# Designing a minibinder for a DUF559 domain-containing protein

The target is a DUF559 domain-containing protein from Candidatus Taylorbacteria.

Target sequence: MHSRLPYNKKLTQRARAMRTVSTLSEVLLWNQLKKKKLNGLQFYRQFPIHNYIVDFYCKEIKLAIEIDGAIHQTTRKEDTFRQREIESLGVSFLRFRTSEVEKDIGSVLIRIKNFSS

Starting binder: MKSKKEKAKKKLKKIIDKLDYIVDQILKIGIEEILKNKSLVKFLQYILDLYDFIQEFLENGEFDEKKFKKFAKKFIKFLKKNPKLFKLFQKVMQ

All structures and binding effects described here are computed, and none has been measured.

## Helix 1 and the target's lysine loop

Step 1 is D20N, and predicted binding is much weaker. In the starting binder, D20 sits on helix 1, where it lies against target K34 and K35 and forms salt bridges with them. Asparagine has nearly the same shape but no charge, and the variant has no reliable bound pose. This suggests that the amide offers little to replace the attraction between acid and lysine. The starting binder remains the parent sequence.

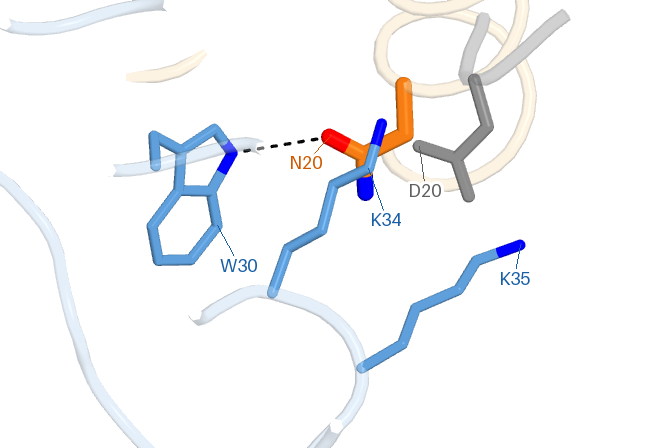
D20N near target W30, K34 and K35, with the old side chain in gray, the new one in orange and target residues in blue. Here and below, any dashes link polar atoms that lie close in one sampled model; the text follows the consensus of the predictions, so the two can differ.

Step 2, V23A, is strongly disfavored by the calculation. Binder V23, also on helix 1, only grazes target V27 and N31, yet trimming it to alanine leaves no dependable model of the complex. Such light contacts do not explain so large a loss. The valine may help support the binder's own helical packing, and it stays.

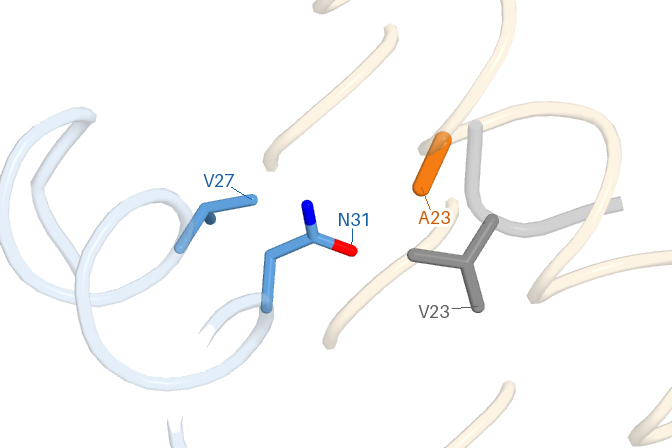
V23A beside target V27 and N31.

In step 3, D20W makes computed binding go down, though less steeply than D20N. The salt bridges to target K34 and K35 are given up for a large, neutral ring system, and again no pose can be trusted. Aromatic faces can pack against lysine side chains, but tryptophan apparently cannot make up for the acid in this parent sequence.

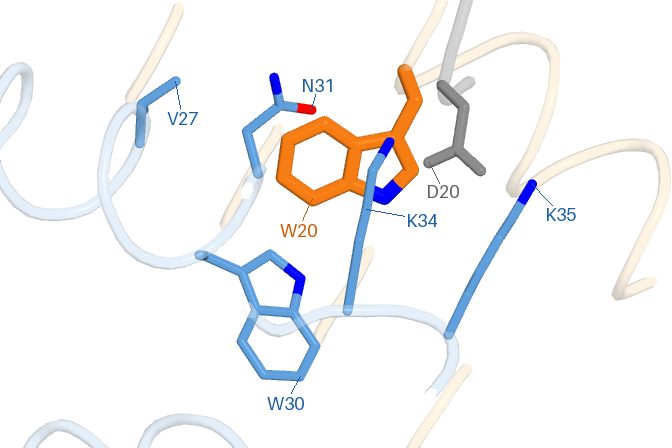
D20W with target V27, W30, N31, K34 and K35.

## Around the target helix

Step 4 brings I34L, which is expected to enhance affinity. This position on binder helix 2 packs against target L24 both before and after the swap. Elsewhere, binder V41 gains contact with L24, while binder Q45 loses its hydrogen bond to target T23. Leucine branches farther from the backbone than isoleucine and sits more readily in a helix, so it may let the binder close more snugly around L24. I34L enters the parent sequence.

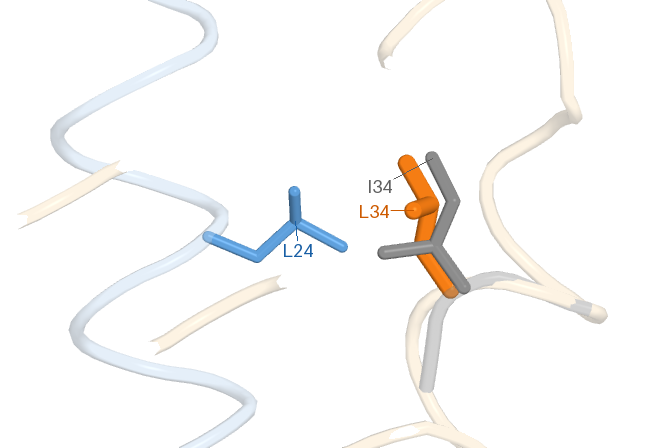
I34L next to target L24.

Step 5 makes the opposite exchange on helix 1, L27I, and predicted binding is weaker. Isoleucine reaches the same target residues as leucine: V27, L28 and N31. Binder Y51 gains a hydrogen bond to the backbone of target K35, but binder V41 loses its recently acquired contact with target L24. The earlier branch may shift how the helices seat, showing that similar side chains need not be interchangeable. Leucine is retained.

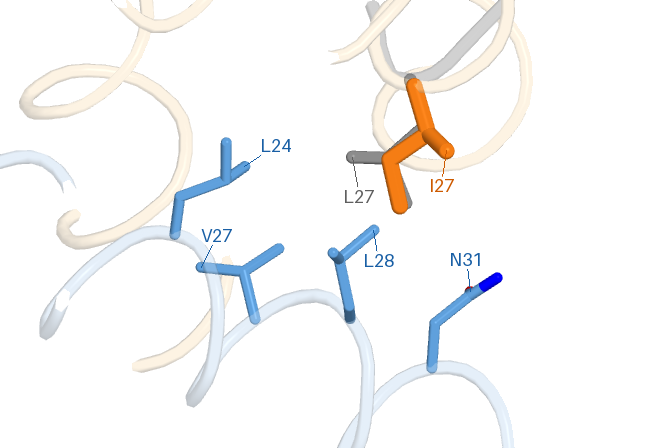
L27I among target L24, V27, L28 and N31.

With D17E in step 6, computed binding is essentially unchanged. Binder D17, on helix 1, forms a salt bridge with target K35, and the longer glutamate does the same. A flexible lysine can probably adjust to either length of acid. The parent sequence keeps D17.

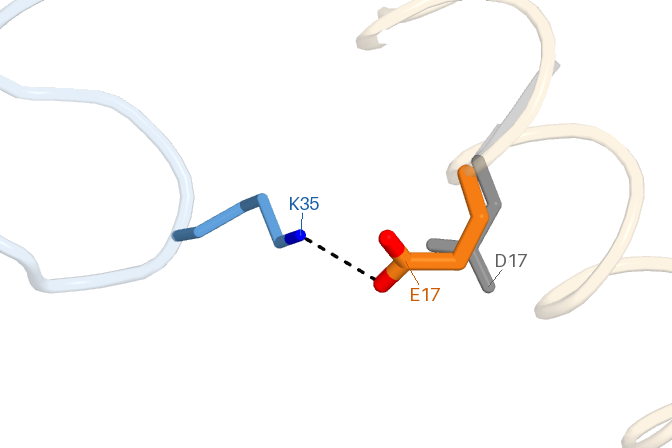
D17E facing target K35.

Step 7, K38P, is favored by the calculation. Binder K38 lies at the start of helix 3 and packs against target T20, whereas proline only brushes that threonine, so the contacts do not account for the gain. Proline often suits the first turn of a helix and may steady the backbone here. Removing a positive charge could also help near a target rich in lysine and arginine. K38P is carried forward.

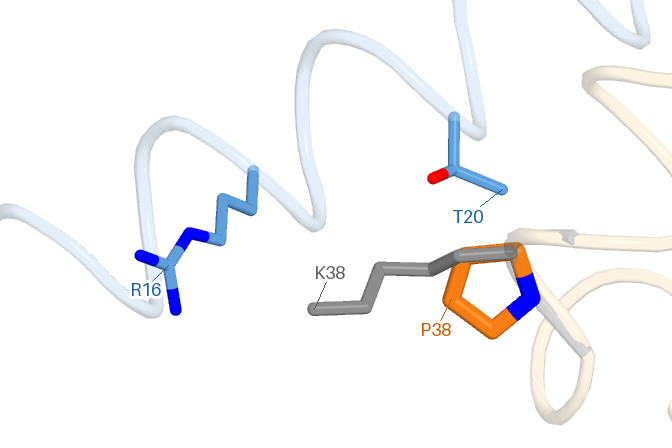
K38P near target R16 and T20.

Step 8 tries L35K on binder helix 2, and predicted binding holds about level. The leucine packs against target T20, V21 and L24. Lysine keeps the V21 contact, gives up the others and forms a salt bridge with target E102. The new charge pair seems to offset the lost packing without exceeding it, and L35 stays.

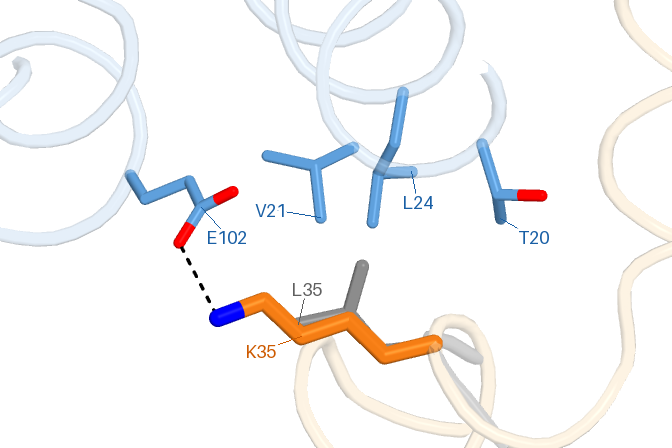
L35K with target T20, V21, L24 and E102.

## Along helix 3

In step 9, L48M makes computed binding go up. Binder L48, midway along helix 3, packs against target V27, W30 and R45 and has a backbone hydrogen bond to R45. Methionine loses that bond but keeps the packing and extends it to target E26. Its longer, unbranched side chain may follow this surface more closely.

The effects spread: binder Y51 now rests against target K34, while binder D24 loses its salt bridge to K34 and binder L27 loses contact with target V27. The parent sequence now carries I34L+K38P+L48M.

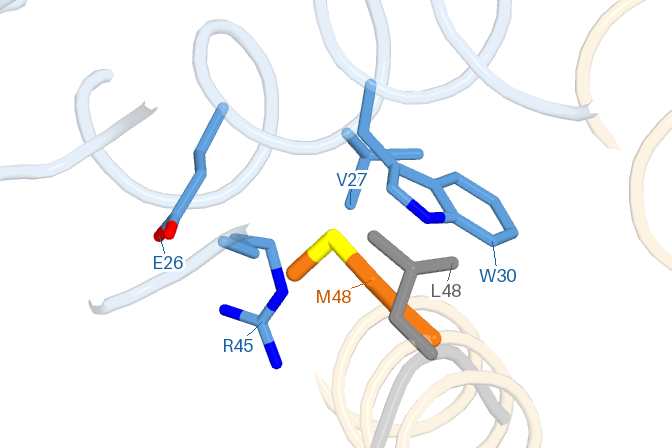
L48M against target E26, V27, W30 and R45.

Step 10, Q55E, is expected to leave affinity much as it is. Farther along helix 3, binder Q55 has no consistent contact with the target, and glutamate only skims target K35 and Q42. The added charge forms no salt bridge, perhaps because it is too far out toward the solvent. The swap is not adopted.

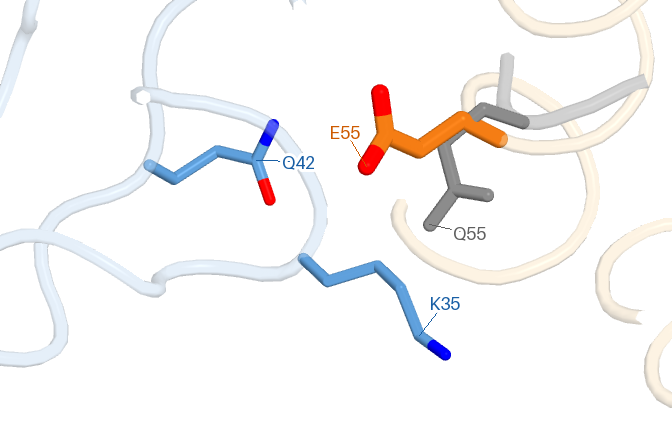
Q55E near target K35 and Q42.

## The polar face of helix 1 and the turn into helix 2

Predicted binding is far weaker with step 11, D24R. In the parent sequence, binder D24 only lightly touches target N31, although it paired with target K34 in earlier models. With arginine, no convincing pose is found. A long, positive side chain near the target's lysine loop is likely to be repelled, so even a residue with little direct contact can be costly to change. D24 is kept.

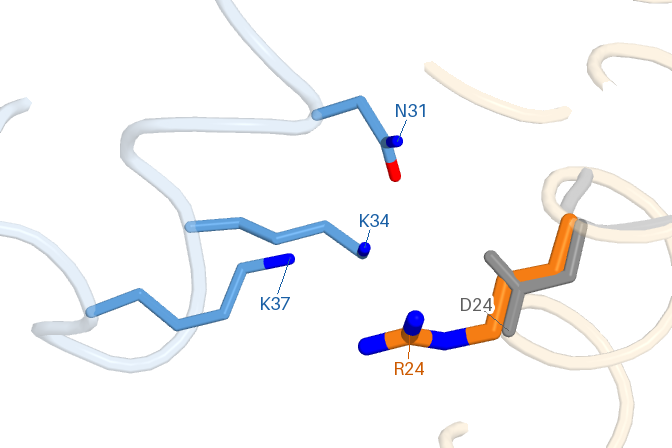
D24R, with the variant laid onto the earlier design's pose, near target N31, K34 and K37.

Step 12 is D20Y, which the calculation neither favors nor disfavors. The aspartate's salt bridges to target K34 and K35 give way to tyrosine packing against those lysines and target W30. Meanwhile, binder D24 regains its salt bridge to K34, binder L27 returns to target V27, and binder M48 makes a backbone hydrogen bond to target R45. Binder Y51 loses contact with K34.

A charge at position 20 is therefore not indispensable, and packing and the neighboring acid appear to compensate. Asparagine and tryptophan were tried in the starting binder, so their losses could reflect that background as well as their own chemistry. D20 remains in the parent sequence.

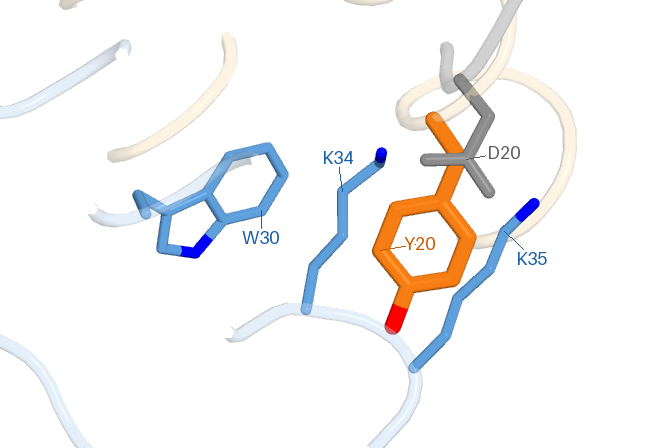
D20Y beside target W30, K34 and K35.

Computed binding barely moves in step 13, I31P. Binder I31, at the beginning of helix 2, packs against target L28 and E102. Proline makes only glancing contact with these and with target L24, while binder L27 regains target V27. The start of a helix can accommodate proline, and the isoleucine's packing seems to contribute little that cannot be replaced. The parent sequence is unchanged.

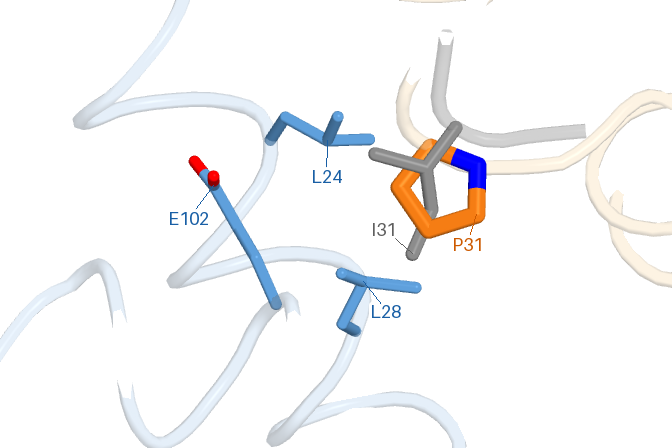
I31P with target L24, L28 and E102.

Step 14, D20E, leaves predicted binding about the same. Glutamate preserves the salt bridges to target K34 and K35 and also packs against both residues. As at binder position 17, the lysines seem able to meet either acid, and the extra contact brings no clear benefit. The aspartate stays.

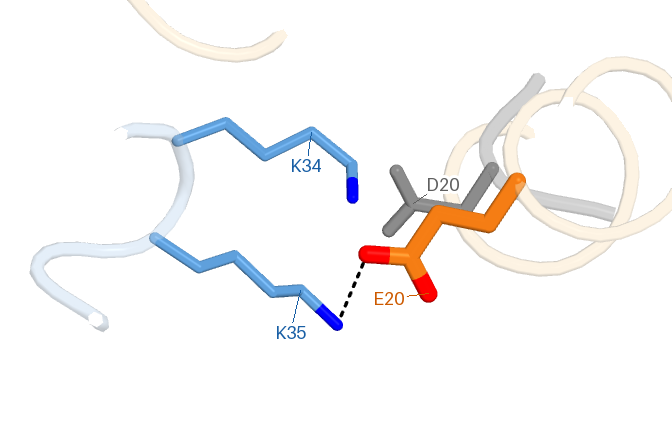
D20E facing target K34 and K35.

## The nonpolar contacts of helices 2 and 3

Step 15, V41Q, is expected to reduce affinity sharply. Binder V41, on helix 3, nestles against target T20, T23 and L24, whereas glutamine finds no steady partner. Binder L35 also loses target T20 and V21, and binder L27 trades target L28 for V27. A longer, polar side chain probably fits poorly in this close-packed spot and displaces the surrounding interface. Valine is retained.

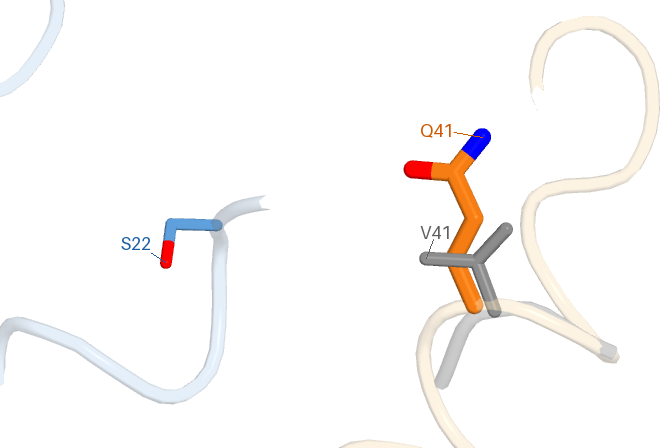
V41Q, with the old binder laid onto the new pose, near target S22.

With L44W in step 16, computed binding goes down steeply. Binder L44, a turn farther along helix 3, packs against target V27. Tryptophan is also hydrophobic, but the variant has no credible bound pose. The likely problem is size, with too little room for the rigid rings between the binder and the target helix. L44 stays.

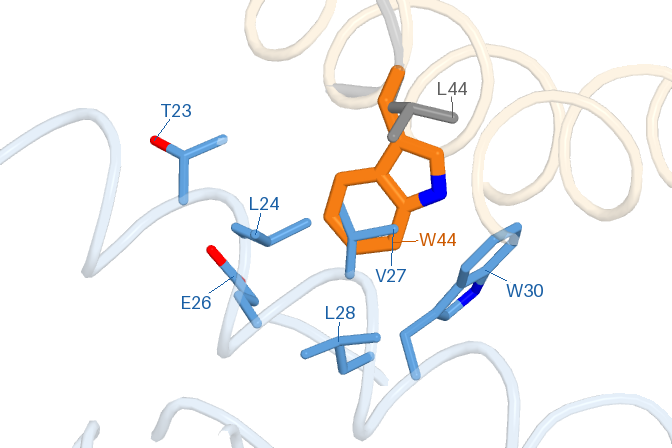
L44W, with the variant laid onto the earlier design's pose, among target T23, L24, E26, V27, L28 and W30.

Step 17, I31R, makes no real difference to predicted binding. Arginine loses the isoleucine's contact with target L28, keeps packing against target E102 and adds a salt bridge to it. As with L35K, exchanging nonpolar contact for a charge pair with E102 appears to be an even trade, and the swap is set aside.

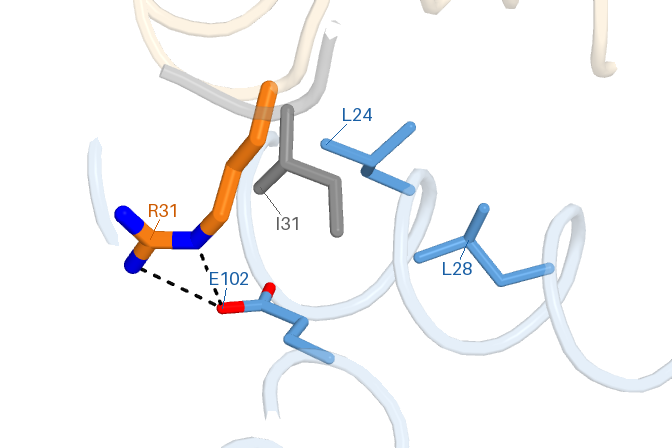
I31R near target L24, L28 and E102.

In step 18, I31V is likewise neutral in the calculation. The shorter valine still packs against target E102 but no longer reaches target L28. Since proline, arginine and valine all perform about as well as isoleucine, binder position 31 probably lies at a forgiving edge of the interface. I31 is kept.

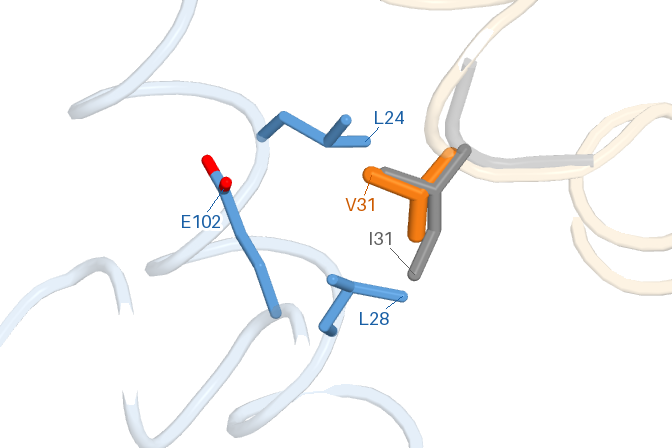
I31V beside target L24, L28 and E102.

## The assembled interface

The best design carries I34L+K38P+L48M. Its predicted binding is much stronger than that of the starting binder, and its interface is modelled with confidence.

Final binder: MKSKKEKAKKKLKKIIDKLDYIVDQILKIGIEELLKNPSLVKFLQYIMDLYDFIQEFLENGEFDEKKFKKFAKKFIKFLKKNPKLFKLFQKVMQ

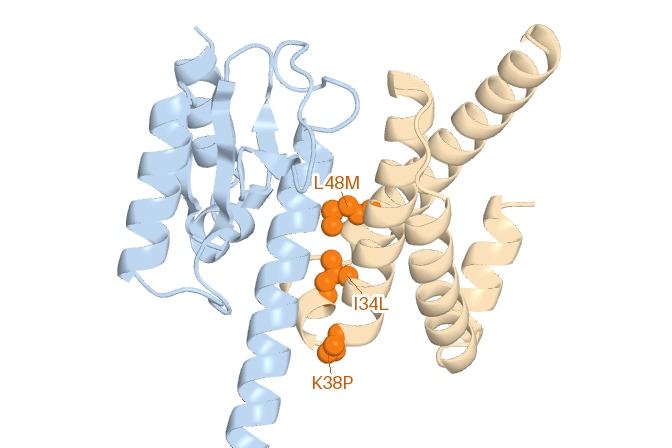
The whole final complex, with the target in pale blue, the binder in pale orange and the side chains that differ from the start as orange spheres.

The predictions favor a binder that covers the target helix from T20 to N31 with well-fitted nonpolar side chains. Binder L34, L35 and V41 gather around target L24, binder L44 rests on target V27, and binder V23 and L27 meet target W30, L28 and N31. Binder M48 spans target E26, V27, W30 and R45, with binder Y51 alongside on W30 and K34. Shape matters: leucine is preferred to isoleucine at binder positions 27 and 34, and methionine to leucine at 48. Proline is favored at 38, where helix 3 begins.

Around this core, the modelled interface pairs binder acids with the target's positive residues. Binder D17 and D20 meet target K35, with D20 also reaching K34, while binder D49 and D52, which were never varied, meet target R45. Glutamate serves equally well at 17 and 20, and tyrosine is tolerated at 20 in the improved background. Binder position 31 accepts varied side chains, and neither salt bridges to target E102 nor an added acid at binder position 55 brings a predicted gain.

The calculation argues against shrinking binder V23 to alanine, putting polar glutamine at 41, crowding 44 with tryptophan or placing arginine at 24 near the lysine loop. It also disfavors asparagine and tryptophan at 20, at least in the starting binder.